The target is molybdopterin adenylyltransferase from Brachyspira.

Target sequence: MRILVITVSDRAYKGIYQDKSGEIIIKTLEEELKDKIINKIIIPDEYDIILNTLENNKDKFDIIITTGGTGLSQRDVTPEATMEFCKKEVRGVSDYLRQESMKETIFASLSRGYAGINDNVFVVNFPGSEKAAKYCTKLIVPLLEHIIAMIKGEGH

Starting minibinder sequence: MVAEQRSADGRSRRRAVASRTDRGDLRVQLFRFYRDEDGRPRRQQLFLVIISPSFAPDPADREDIALEFIRDDEGAEAAALALAALAQ

Computed backbone of the complex, before any changes:
């Protein structure tokens, strides 16, 4: 499977601080997956940059995972850019991630993370904290092969 | 394996790092080093790719896939040099 991991963070993009959430997602995917391409990039918290990044990569990957920009601030626009990009919402996945994360902390209820499909690519938003990003990665990994198969119409 | 090159305007440089994991996964990482508006040195991570042998069994195919993701970046030559050095 082909996976793109996008860290959405102004400060990580500028190289001001280490992208711990993106790094832990990559590490967890490397541990859990054998047959893969994994790409990682960092982009700023800008609506148009997020949307254009999704558009430019939609044919190169099966799965796109974002981390960051899902909170309540004015700079947190990842869900809105993802909703604009996607043609179908996969509400069950975003609800599942939030519900399971709330077992660890009630503050997971404040995440505005989205999940959806544009043609052949599945996109899911993770929160920006290292702990939440790791946990969400472990939760999504068992679903990934099924998601790809269902999008292709191979779900027998 | 490491290779570097300067940007066309000479204001920044690219560093490419190529390696293999114990499982044989190809890893290529690209950094940009520059000075911000205050003159402070910064390191951006521009790109990371990881390709498993089971996805692309031929090592040359893994290298071609990695370079395809980078080919429009000013660091593409550095990435090619780092990959060539790793292949030896």
């Amino acid at each position: 499977m082909r996976i793109l991991v996008i860290t959405v963070s102004d400060r990580a993009y500028k190289g001001i601080y280490q992208d711990k959430s993106g790094e832990i997602i990559i590490k967890t995917l490397e541990e859990e997956l054998k047959d893969k391409i994994i790409n990682k990039i960092i982009i700023p918290d800008e609506y148009d940059i997020i949307l254009n990044t999704l558009e430019n990569n939609k044919d190169k990957f099966d799965i796109i995972i974002t981390t960051g920009g899902t909170g309540l601030s004015q700079r947190d626009v990842t869900p809105e850019a993802t909703m604009e990009f996607c043609k179908k919402e996969v509400r069950g996945v975003s609800d599942y991630l939030r519900q399971e994360s709330m077992k660890e902390t009630i503050f997971a209820s404040l995440s505005r993370g989205y999940a959806g499909i544009n043609d052949n690519v599945f996109v899911v938003n993770f929160p920006g904290s290292e702990k939440a990003a790791k946990y969400c990665t472990k939760l999504i990994v068992p679903l990934l092969e099924h998601i790809i198969a269902m999008i292709k119409g191979e779900g027998h | 394996m490491v290779a570097e090159q300067r940007s066309a305007d000479g204001r920044s440089r690219r560093r490419a790092v190529a390696s293999r994991t114990d499982r044989g996964d190809l890893r290529v990482q690209l950094f940009r080093f520059y000075r911000d508006e205050d003159g402070r040195p910064r390191r951006q991570q521009l790109f990371l790719v990881i390709i498993s042998p089971s996805f692309a069994p031929d090592p040359a195919d893994r290298e071609d896939i990695a370079l395809e993701f980078i080919r429009d970046d000013e660091g593409a030559e550095a990435a090619a040099l780092a990959l060539a050095a790793l292949a030896q």

All structures and effects on binding described here are computed predictions, plausible but not measured.

The first mutant carries I50L. The binder's Ile50 lies in its fourth strand, resting against target Glu30 and forming a backbone hydrogen bond with target Ile38. Predicted affinity is essentially unchanged, and the starting sequence remains the working design. Leucine keeps both contacts and adds packing against target Ile26 and Ile38, so either aliphatic shape appears to suit this site.

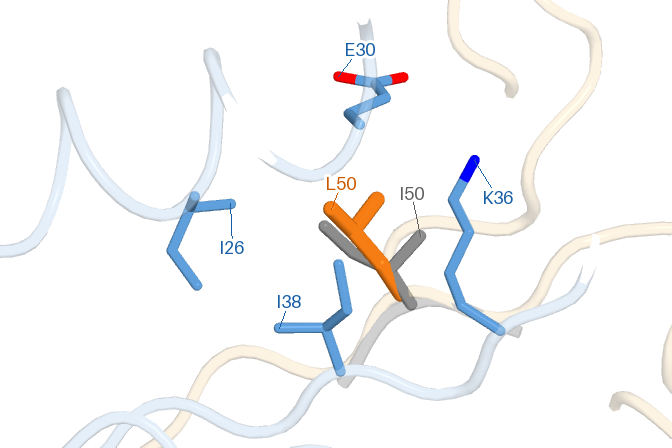
I50L beside target Ile26, Glu30, Lys36 and Ile38, with the old side chain gray, the new one orange and target residues blue. In every panel, a dashed line is a polar contact in that particular model; a bond that most other predictions lack is treated as absent in the text.

Y34A shortens a residue in the binder's third strand, where Tyr34 hydrogen-bonds to the backbone of target Lys14. The mutant is predicted to bind far worse and is discarded. Alanine makes no lasting contact, and binder Phe47 loses its packing against target Asn39. The tyrosine probably anchors this end of the interface and may also brace its neighbors.

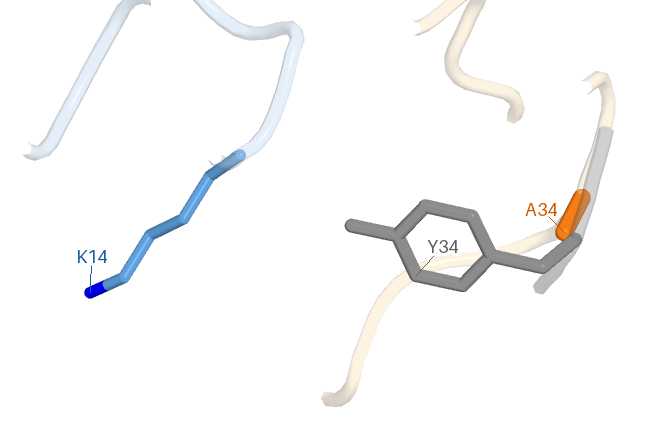
Y34A with target Lys14.

S52R alters the loop following the fourth strand. Binder Ser52 hydrogen-bonds to the backbone of target Lys34 and Lys36, and also pairs with Lys36 through its own backbone. Predicted affinity falls sharply, and the edit is dropped. The mutant cannot be placed reliably on the target. A small hydroxyl side chain can nestle against a backbone, whereas arginine is likely too long for the space.

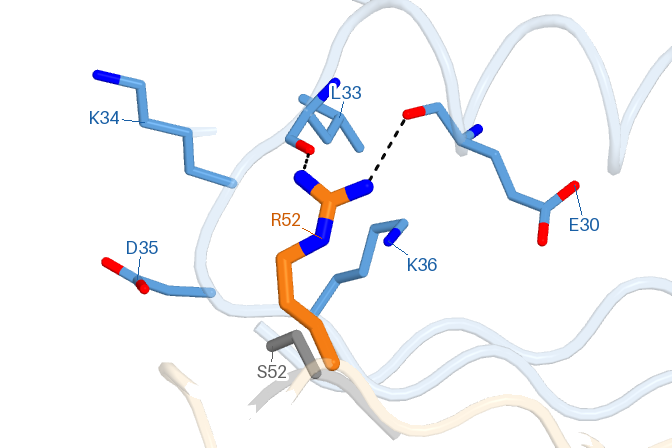
S52R with target Glu30, Leu33, Lys34, Asp35 and Lys36.

In the same loop, F55R replaces a ring that lies against target Arg2, Lys36 and Ile37. The predicted effect is neutral, so Phe55 stays. Arginine loses the Arg2 contact but still packs against Lys36 and Ile37 and forms a salt bridge with target Asp35. The new charge pair may simply offset the lost aromatic packing.

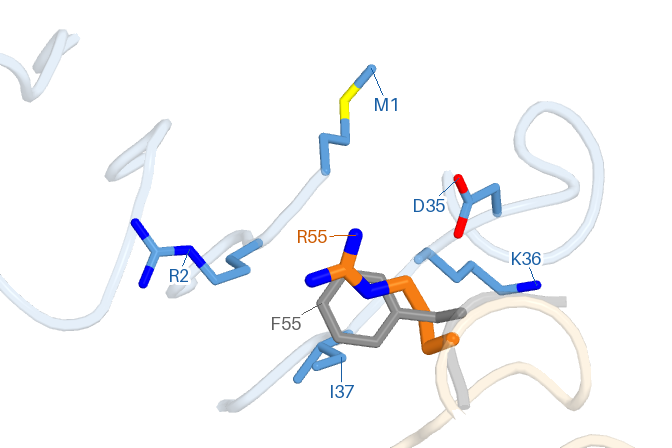
F55R with target Met1, Arg2, Asp35, Lys36 and Ile37.

The next edit is S54E, at a binder loop serine that hydrogen-bonds to the backbone of target Lys34. Predicted affinity is higher, and this mutant becomes the working design. Glu54 gives up the hydrogen bond and lies against target Lys34 and Asp35, while binder Val49 gains contact with target Ile37. The longer side chain probably covers more surface. Its charge may also suit the nearby lysines, although no salt bridge appears.

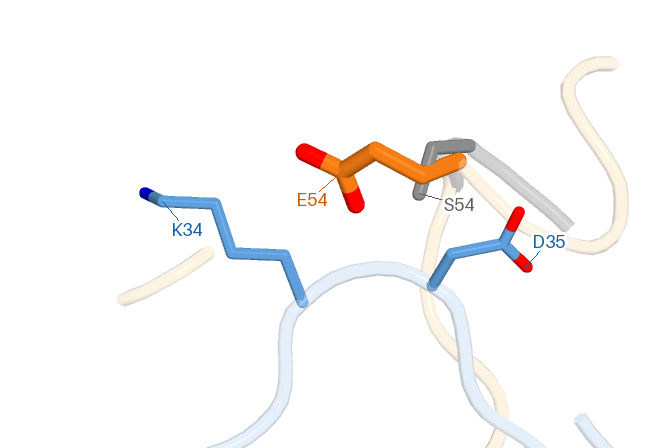
S54E with target Lys34 and Asp35.

V49T changes that fourth-strand valine, now touching target Ile37. The edit is computed to be favorable and joins S54E in the working design. Thr49 hydrogen-bonds to target Asn39, and binder Phe69 also packs against Asn39. Threonine keeps the branched, strand-favoring shape of valine, and its hydroxyl likely gives the asparagine's amide a partner that a methyl group cannot provide.

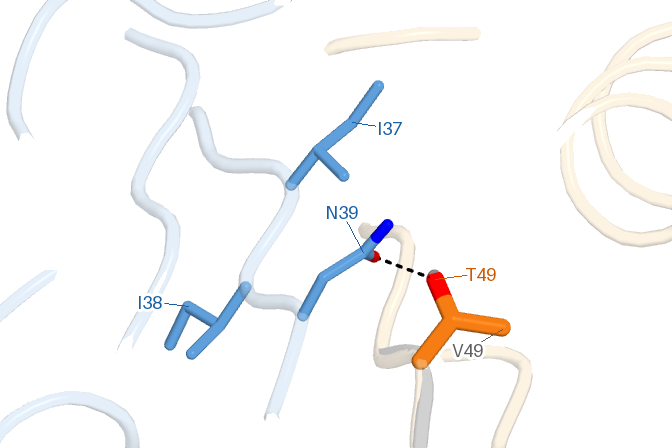
V49T with target Ile37, Ile38 and Asn39.

R23H replaces a binder loop arginine that sits near the similarly charged target Lys36. Predicted affinity holds steady, and the edit is not kept. His23 rests on target Glu30 and Glu31, and binder Thr21 gains a hydrogen bond to Glu30. Removing a possible repulsion and adding contacts might be expected to help, and the contacts do not explain why it does not.

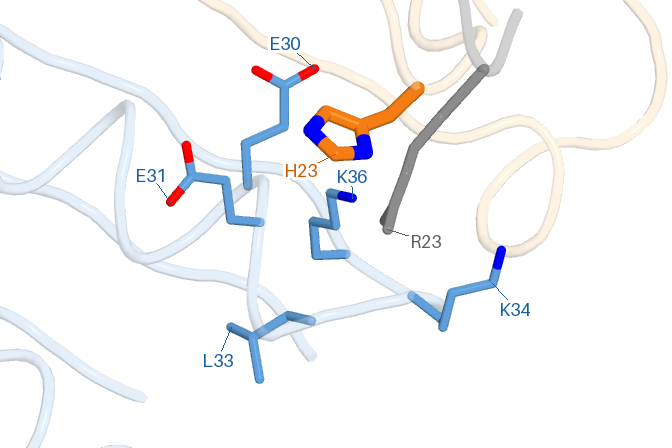
R23H with target Glu30, Glu31, Leu33, Lys34 and Lys36.

One mutant combines Q44E and S52E. Binder Gln44 hydrogen-bonds to the backbone of target Tyr13, while Ser52 holds the backbone of target Lys34 and Lys36 and now also packs against Lys36. Predicted affinity is much lower, and neither edit is retained. No dependable binding arrangement emerges. Glutamate lacks glutamine's hydrogen-bond donor and is bulkier than serine, so either edit could be responsible. The result is consistent with a size limit at position 52 but does not isolate one.

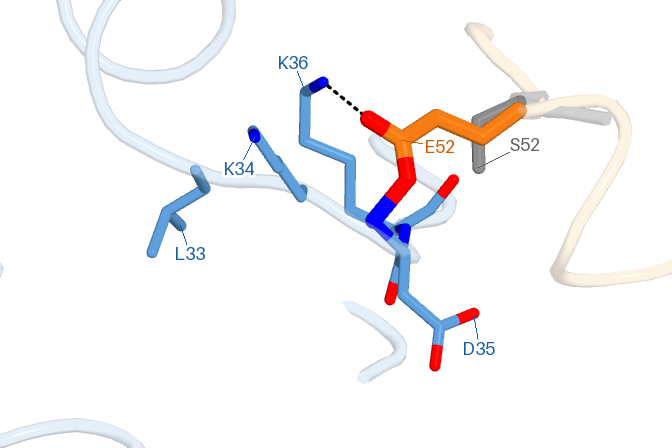
S52E, one of the two edits, with target Leu33, Lys34, Asp35 and Lys36.

Q45R is made in the fourth strand, where binder Gln45 hydrogen-bonds to target Lys40 and touches target Ile42. The predicted effect is strongly negative, and the working design keeps its glutamine. Arg45 forms a salt bridge with target Glu23 but loses both original contacts. Arginine cannot accept a hydrogen bond from lysine and would repel it, which probably outweighs the new charge pair.

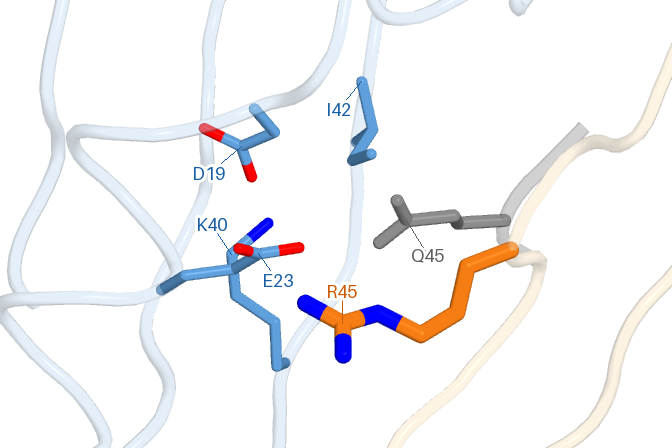
Q45R with target Asp19, Glu23, Lys40 and Ile42.

R23Y and F69Y are introduced together. Binder Arg23 is still near target Lys36, and Phe69, on the binder's first helix, packs against target Ile37, Asn39 and Phe61. Predicted affinity rises, and both edits enter the working design. Tyr69 preserves the ring's packing and adds a hydrogen bond to the backbone of target Lys60. Tyr23 lies on target Glu30 and Glu31. Elsewhere, binder Thr21 bonds to Glu30, binder Arg42 reaches target Ile16, and binder Arg71 is no longer close to the positive Lys60. His23 made similar contacts without a predicted gain, which hints at a role for Tyr69, but neither edit is tested alone.

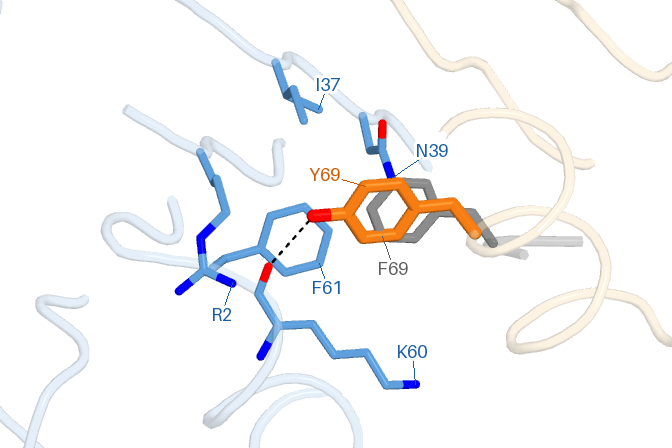
F69Y, one of the two edits, with target Arg2, Ile37, Asn39, Lys60 and Phe61.

Another pair is L48K and E54Y. Binder Leu48 packs against target Ile26 and Lys40 and shares a backbone hydrogen bond with Lys40, while Glu54 lies against target Lys34 and Asp35. This mutant is predicted to bind much worse and is set aside. Its position on the target is uncertain. A lysine placed between a hydrophobic residue and another lysine is a plausible cause, though the replacement of Glu54 may also contribute.

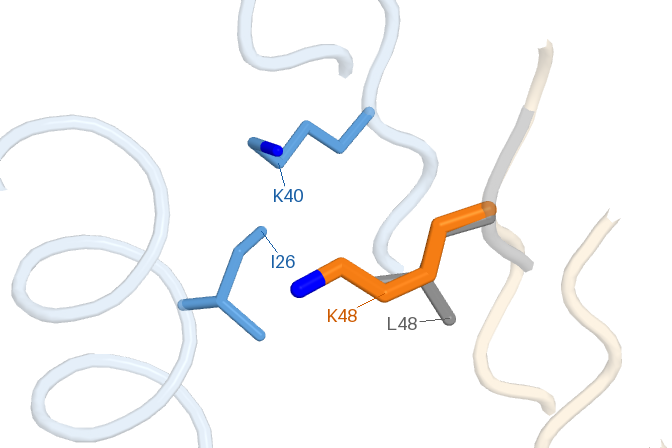
L48K, with the mutant overlaid on the working design's pose, beside target Ile26 and Lys40.

R32H changes a third-strand binder residue that has no persistent contact with the target. Predicted affinity stays about the same, and Arg32 is retained. Histidine also makes no stable contact, as expected for a position outside the interface. Binder Gln45 loses its packing against target Ile42, suggesting that this contact contributes little.

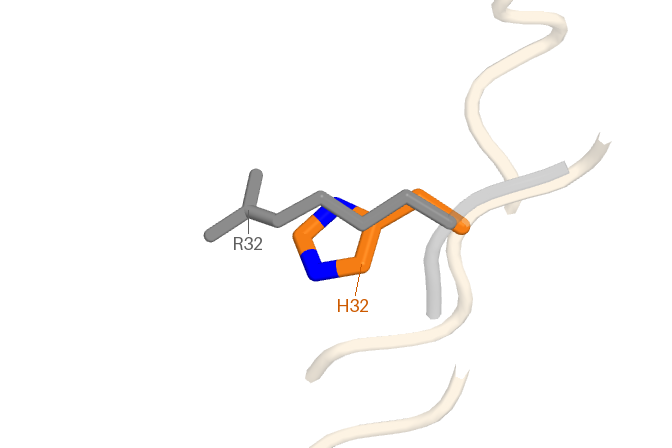
R32H, with no target residue near enough to be drawn.

F55Y adds a hydroxyl to the binder ring that rests on target Arg2, Lys36 and Ile37. The edit is computed to be neutral and is not adopted. Tyr55 touches the same residues and forms no new hydrogen bond. Unlike the hydroxyl at position 69, this one apparently finds no partner.

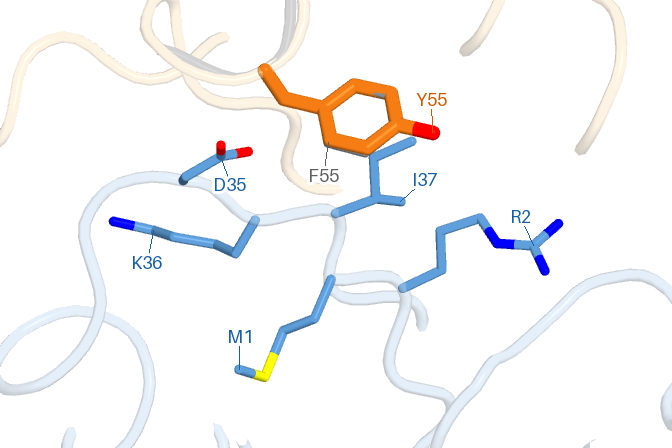
F55Y with target Met1, Arg2, Asp35, Lys36 and Ile37.

Q45E returns to binder Gln45, which at this stage hydrogen-bonds to target Glu23 and Lys40 and touches target Ile42. There is no clear change in predicted affinity, so the glutamine stays. Glu45 forms a salt bridge with Lys40, keeps the Ile42 contact and bonds to the backbone of target Asp19. It also lies near the negative charges of Asp19 and Glu23, which may cancel the benefit. Glutamine and glutamate both engage Lys40, probably the feature that arginine lacks.

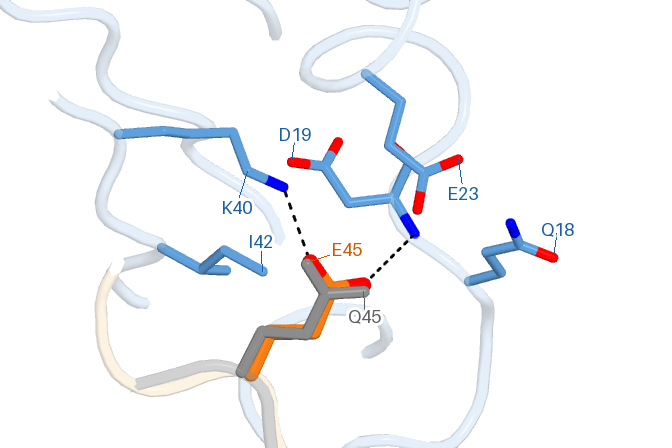
Q45E with target Gln18, Asp19, Glu23, Lys40 and Ile42.

F55W enlarges the binder ring lying on target Arg2, Lys36 and Ile37. The mutant is predicted to bind about as well as the working design, which is left unchanged. Trp55 keeps these contacts and extends to target Met1 and Asp35. The added area is perhaps too exposed to contribute much.

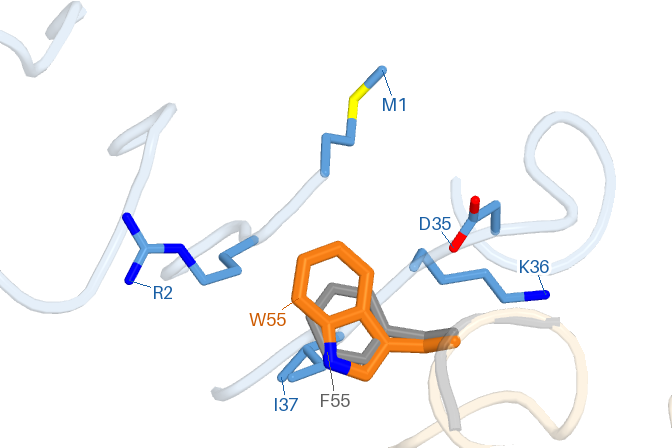
F55W with target Met1, Arg2, Asp35, Lys36 and Ile37.

Y23F is paired with F55H. Binder Tyr23 rests on target Glu30 and Glu31, and Phe55 on target Arg2, Lys36 and Ile37. The predicted effect is negligible, and neither edit is carried forward. Phe23 keeps the tyrosine's contacts, while His55 retains only Ile37 and adds a hydrogen bond to target Asp35. Unless the edits offset each other, the hydroxyl at position 23 is dispensable and position 55 again tolerates a change of chemistry.

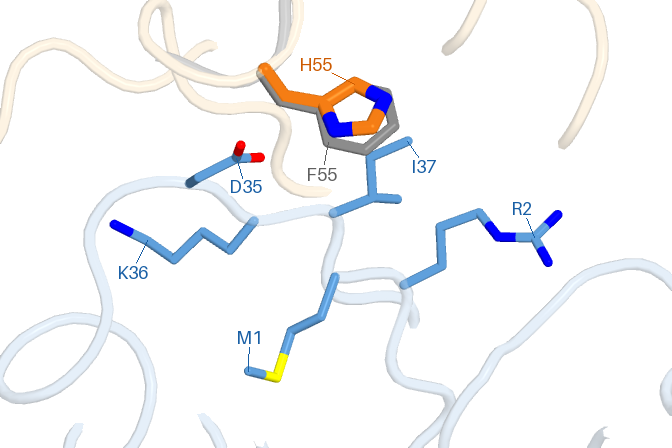
F55H, one of the two edits, with target Met1, Arg2, Asp35, Lys36 and Ile37.

The best design overall carries R23Y, V49T, S54E and F69Y. Its modelled interface is well defined, and its predicted affinity is far higher than that of the starting design.

Final minibinder sequence: MVAEQRSADGRSRRRAVASRTDYGDLRVQLFRFYRDEDGRPRRQQLFLTIISPEFAPDPADREDIALEYIRDDEGAEAAALALAALAQ

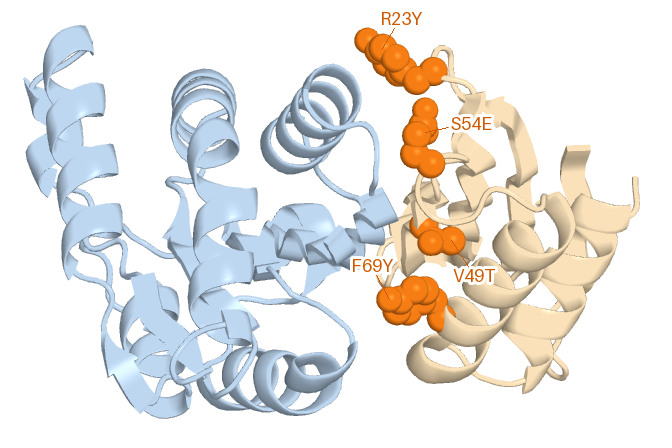
The final complex, with the target pale blue, the binder pale orange and the side chains that differ from the start shown as orange spheres.

The predictions favor a binder that pairs with the target's strand from Lys36 to Lys40 through the backbones of binder residues 48, 50 and 52. Along this stretch they favor leucine or isoleucine at 50, threonine at 49 to bond with target Asn39, and a small serine at 52. Leucine at 48 is the safer choice against target Ile26, though its role is not isolated. At one end, binder Tyr34 and Gln44 hold the target backbone at Lys14 and Tyr13, and position 45 needs a partner for target Lys40, either glutamine or glutamate. At the other end, glutamate is preferred to serine at 54, while 55 accepts several aromatic residues or arginine, all touching target Ile37. A ring at 23 over target Glu30 and Glu31 is favored jointly with a tyrosine at 69 that reaches the backbone of target Lys60.

The predictions argue against truncating Tyr34, placing a long side chain at 52, or putting positive charge beside target Lys40 at 45 and probably at 48. Extra contacts or a new salt bridge do not by themselves raise predicted affinity, and the clear single-edit losses all remove an existing hydrogen bond to the target.